# Swaps in a minibinder against an HTH luxR-type domain-containing protein

Target, an HTH luxR-type domain-containing protein: MTARPENCVDLSAVGDDDRKILNLLYAGFSDASIARRLGVGHRTVQRRVQRLMEQLRANGRVALGARAQELGLLRAMRPPYETGGHPLERTPSRNP

Starting binder: HLMRRIIMMYLENQTYIFEEYMEKAKGASPEKRRKAMKEFMEDMMSNFNVFMQDMRGAAEILAAQ

All structures and outcomes described here were predicted by computation, not measured in experiments.

1. Model output for R5Q+D54F showed impaired binding to the target relative to the starting binder. The swaps removed a positive charge from the binder's first helix and replaced a negative charge on its second with an aromatic ring. Neither design could be placed reliably on the target, so there were no contacts to explain the decline. The starting binder remained the running best.

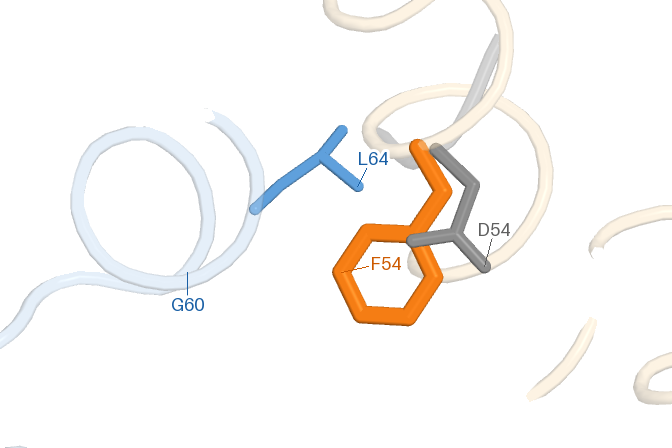
D54F near target G60 and L64, with the old binder laid onto the new pose; the old side chain is gray, the new one orange and the target's residues blue. These views use one predicted model apiece and draw its polar contacts as dashes; the description keeps to bonds found in a majority of the models.

2. The binder bearing L2N+N47H was predicted to perform like the running best. This mutant did find a definite position, with H47 on the second helix resting against target D31 and Q46 and hydrogen bonding to target H42. N2, on the first helix, made no lasting contact. The new contacts brought no clear advantage, and neither swap was kept.

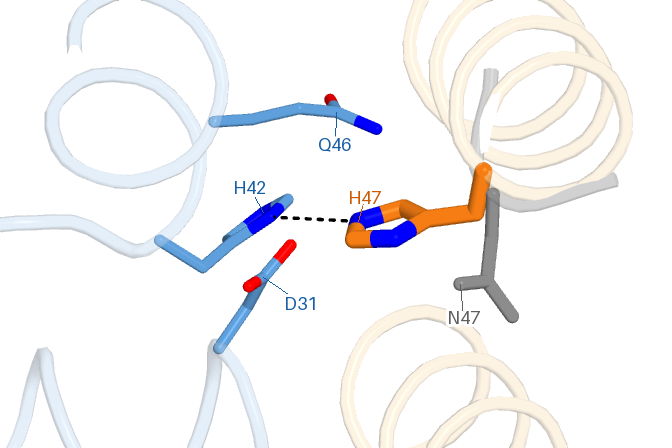
N47H with target D31, H42 and Q46.

3. I6L+I61F, compared with the running best, was predicted to greatly enhance affinity for the target. Where the starting binder had no settled position, L6 on the first helix now lay against target V62, and F61 on the second covered target V62, A63 and A66. Those small nonpolar residues offer a greasy surface, and covering it from both helices plausibly anchored the binder. The credit could not be divided between the swaps, and both were carried forward.

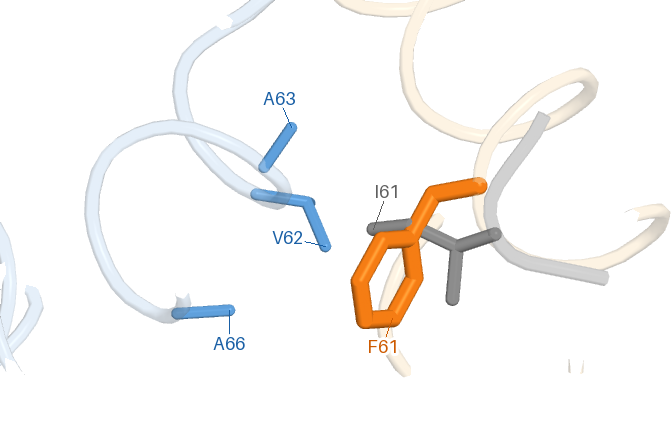
I61F with target V62, A63 and A66.

4. Model output for H1F+R5Q+E60S showed severely impaired binding to the target. In the running best, the binder's terminal H1 had no regular partner, R5 brushed target A27 and G28, and E60 on the second helix hydrogen bonded to target N59. The mutant had no dependable placement. Serine may have been too short to reach N59, but any of the swaps could have contributed, and all were dropped.

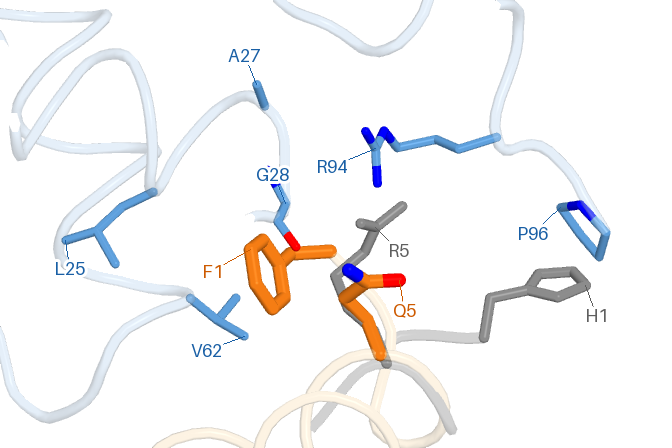
H1F and R5Q, with the mutant laid onto the earlier design's pose, near target residues including A27, G28 and V62.

5. The binder bearing E19W was predicted to underperform the running best by a wide margin. E19, on the first helix, had made no persistent contact with the target, yet with tryptophan there the binder no longer docked reliably. The contacts did not explain this. The swap was rejected, a reminder that a position without a partner is not necessarily free to change.

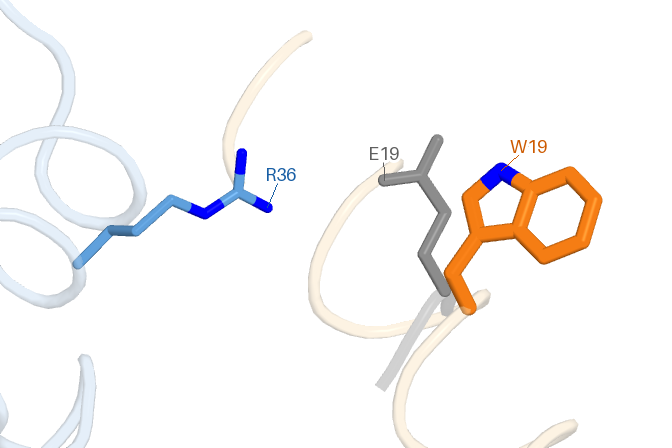
E19W near target R36.

6. S46T, compared with the running best, was predicted to reduce affinity for the target. The binder's S46, on the second helix, had hydrogen bonded to target Q46, whereas T46 only grazed it. Threonine keeps the hydroxyl but adds a methyl group, which may have turned that hydroxyl away from its partner. A new contact between binder M9 and target R61 did not compensate, and serine stayed.

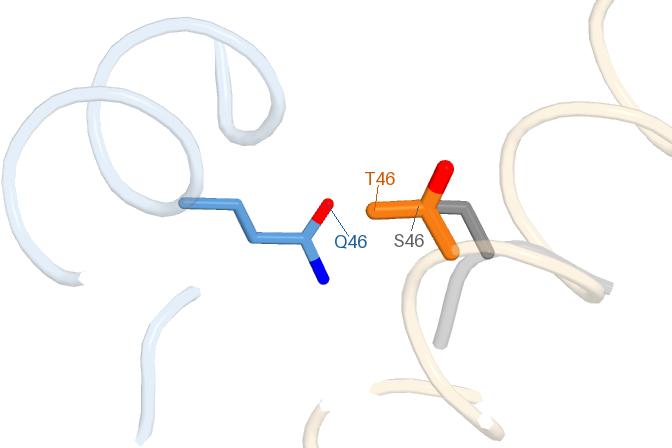
S46T with target Q46.

7. Model output for Y16E showed strongly impaired binding to the target. Y16, on the first helix, had lain against target A32 and H42, but glutamate kept only A32, and binder F61 also lost touch with target A66. Binder E39 gained a salt bridge to target R43, and binder D43 pressed against the same arginine. These gains apparently could not replace the broad surface of an aromatic ring, so tyrosine was retained.

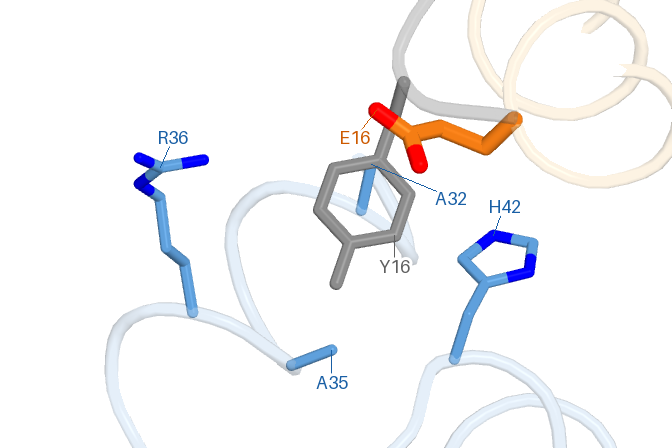
Y16E with target A32, A35, R36 and H42.

8. The binder bearing Y16L+G57S+E60Y was predicted to fall far short of the running best. Previously, Y16 had met target A32 and H42, while on the second helix G57 had skimmed target N59 and E60 had hydrogen bonded to it. The mutant's position on the target was uncertain. With both contact regions altered at once, no single swap could be blamed, and none was kept.

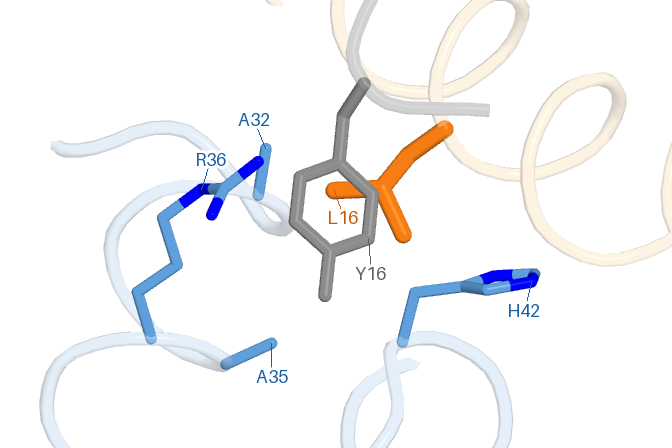
Y16L with target A32, A35, R36 and H42.

9. N13E, compared with the running best, was predicted to lower affinity for the target. N13, on the first helix, had hydrogen bonded to the backbone of target D31 and A32 and rested against D31. Glutamate preserved these contacts and reached further, touching and hydrogen bonding to target S30 and H42, but it also placed a negative charge near that of D31. The longer side chain may have fitted poorly enough, or held its charge awkwardly enough, to outweigh the extra bonds. It was not adopted.

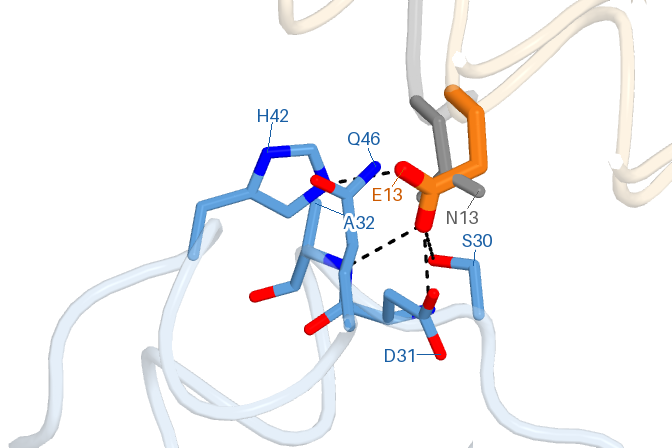
N13E with target S30, D31, A32, H42 and Q46.

10. Model output for E12Q+E60R showed greatly impaired binding to the target. E12, on the first helix, had touched and hydrogen bonded to target S30, and E60 had bonded to target N59. After one glutamate was neutralized and the other reversed in charge, the binder had no trustworthy placement. Carboxylates are good hydrogen bond acceptors, so either loss might have mattered. Both glutamates stayed.

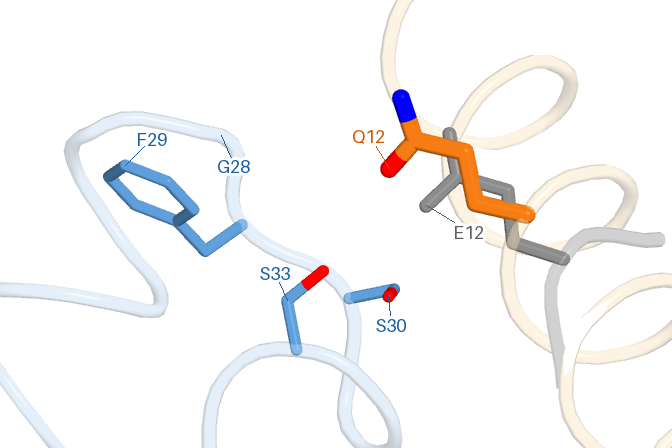
E12Q with target G28, F29, S30 and S33.

11. The binder bearing Q53E was predicted to perform much worse than the running best. Q53, on the second helix, had made only light contact with target Q50, M53, N59 and G60, yet the mutant failed to settle on the target. Glutamate is nearly the same shape as glutamine, which suggests that the added charge, or the lost ability to donate a hydrogen bond, was responsible. Glutamine was retained.

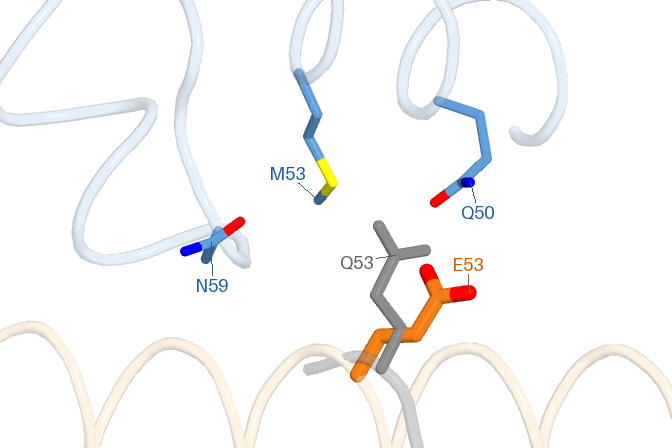
Q53E with target Q50, M53 and N59.

12. G57R, compared with the running best, was predicted to sharply reduce affinity for the target. The binder's G57 had passed just within reach of target N59, and with arginine there no reliable complex emerged. Glycine has no side chain, so it probably let the second helix approach more closely than a larger residue would allow. The swap was discarded.

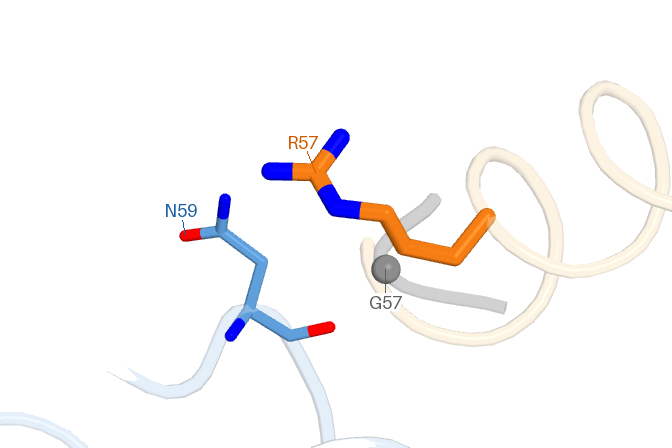
G57R with target N59.

13. Model output for D43S showed heavily impaired binding to the target. The binder's D43, on the second helix, had formed a salt bridge with target R43, and the neutral serine made only faint contact with that arginine. Binder Q53 gained a hydrogen bond to target N59, which did not rescue the mutant. Because this swap came alone, it gave good reason to think the charge pair mattered, and aspartate stayed.

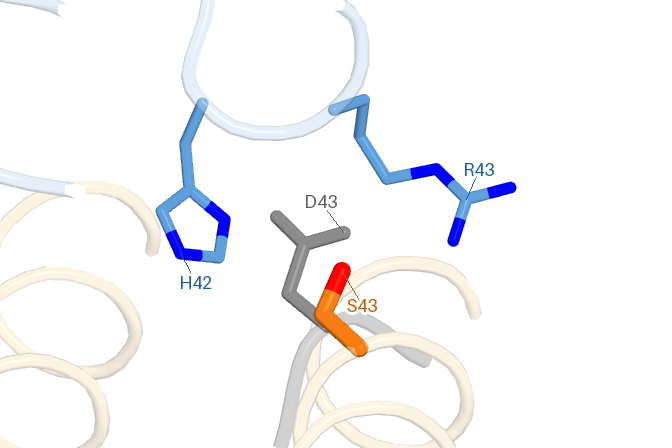
D43S with target H42 and R43.

14. The binder bearing E20Q+E60Y was predicted to trail the running best by a long way. E20, on the first helix, had no consistent partner, while E60 had supplied its hydrogen bond to target N59. The mutant could not be positioned with confidence and was set aside. Every mutant that replaced E60 had fared badly, but each carried other swaps, so the case against changing it remained circumstantial.

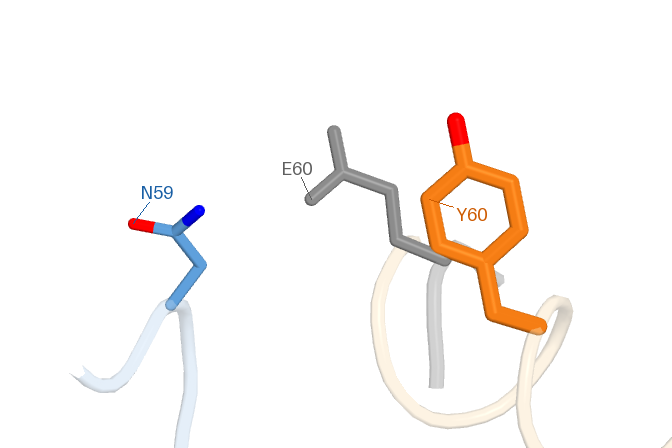
E60Y with target N59.

15. N13D, compared with the running best, was predicted to enhance affinity for the target. Aspartate kept the hydrogen bonds to the backbone of target D31 and A32, and it added contact and a hydrogen bond with target H42. Binder M9 also came against target R61. Like glutamate in mutant 9, D13 sat near the negative D31, so charge alone could not explain their opposite outcomes. More likely, the shorter side chain gained H42 while preserving the fit of asparagine. N13D joined the running best.

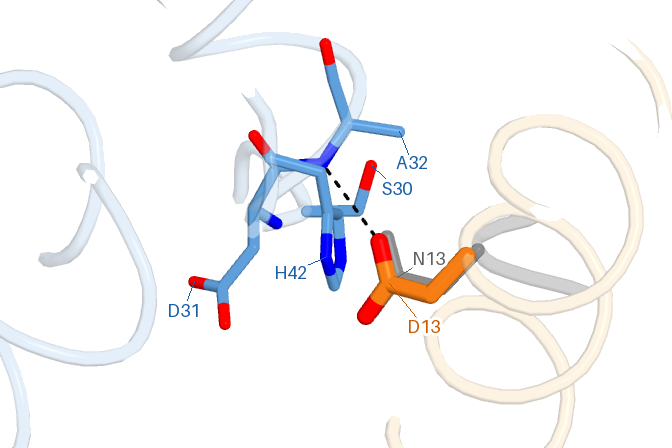
N13D with target S30, D31, A32 and H42.

16. Model output for E20Y showed substantially impaired binding to the target. Neither the glutamate nor the tyrosine at this first-helix position held a contact with the target, so the contacts left the result unexplained. As with neighboring E19W, an aromatic residue had replaced an acidic one at considerable cost, and the swap was not kept.

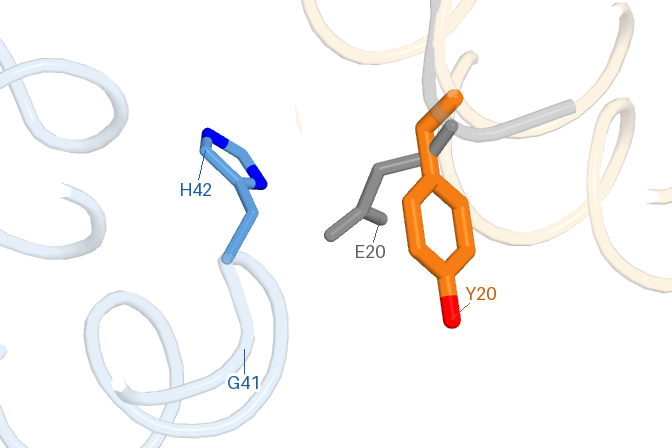
E20Y near target G41 and H42.

17. The binder bearing Y16F+V50M+G57N was predicted to rank far below the running best. F16 still met target A32 and H42. On the second helix, V50 had rested on target Q46, whereas M50 lay against target Q50, M53 and R61, and N57 pressed on target N59 where glycine had only skimmed it.

Binder D13 and E42 gained salt bridges to target R61 and R43, respectively. However, binder L6 lost target R61, D13 no longer rested on target H42, and E60 lost its bond to N59. The larger residues at 50 and 57 may have shifted the binder, although no swap was isolated. All were dropped.

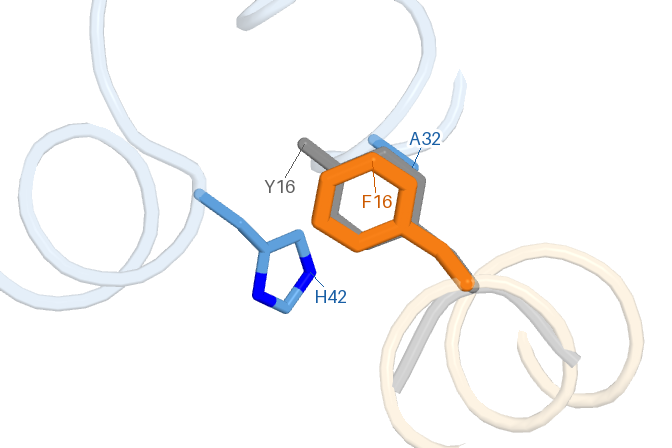
Y16F with target A32 and H42, the old binder laid onto the new pose.

18. M9L, compared with the running best, was predicted to raise affinity for the target. M9, on the first helix, had touched target G28, S30 and R61, and leucine kept only the latter two. Binder A58 gained contact with target V62, while D13 eased away from target H42. The more compact, less flexible leucine may have let the binder sit closer to the nonpolar patch. M9L was carried forward.

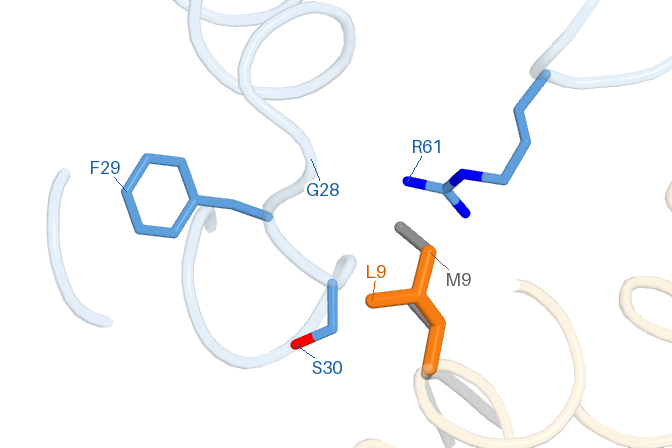
M9L with target G28, F29, S30 and R61.

19. Model output for M3F+R5K+M45E showed improved binding to the target. On the first helix, K5 kept the hydrogen bond that R5 had by then formed to the backbone of target G28, and it also nestled against that residue. Position 3, and position 45 on the second helix, had no stable target contact before or after, and binder D13 lost some contact with target D31. Lysine made the only visible gain, but effects of the other swaps could not be excluded. All were kept.

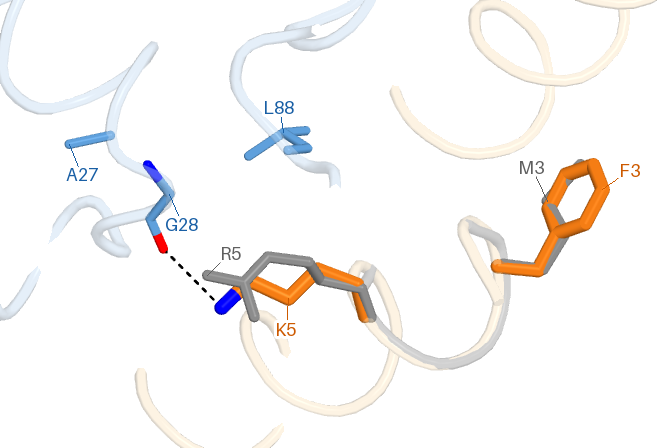
R5K and M3F with target A27, G28 and L88.

Mutant 19 was the best design overall, predicted to bind far better than the starting binder and with a confidently modelled interface. It carried M3F+R5K+I6L+M9L+N13D+M45E+I61F.

Final binder: HLFRKLIMLYLEDQTYIFEEYMEKAKGASPEKRRKAMKEFMEDMESNFNVFMQDMRGAAEFLAAQ

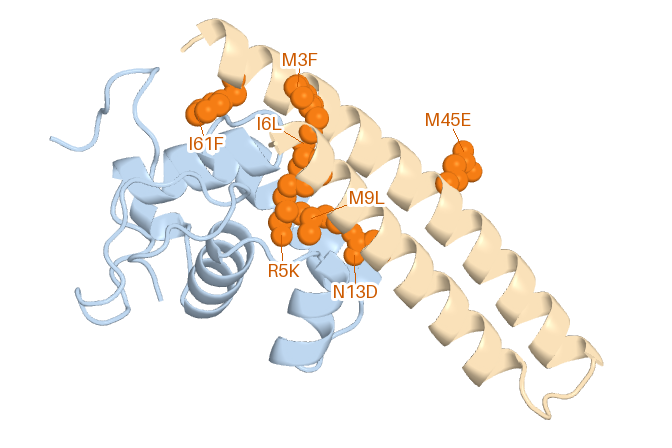
The final complex, with the target in pale blue, the binder in pale orange and the side chains that differ from the start as orange spheres.

The predictions favored a binder that covered the target's V62, A63 and A66 patch with nonpolar side chains: L6 and F61, which arrived together in the only large gain, supported by L2. Along the first helix, they favored K5 at the backbone of target G28, a compact L9 and a hydrogen bonding E12 at target S30, and a short D13 at target H42 and the backbone of D31 and A32. An aromatic Y16 lay against target A32, R36 and H42, with binder I17 also meeting H42.

On the second helix, the predictions favored an acidic D43 opposite target R43, a small hydroxyl-bearing S46 at target Q46, and glycine at 57. Binder Q53 and E60 hydrogen bonded to target N59, binder V50 rested on target Q46, and binder D54 formed a salt bridge with target R61, although of these only Q53 was tested alone.

The changes to avoid, according to the predictions, were glutamate at binder positions 13, 16 or 53, threonine at 46, loss of the acid at 43, bulk at 57, and aromatic replacements for E19 or E20. Extra contacts were no guarantee of improvement, and the favored swaps were mostly modest changes that preserved the existing fit.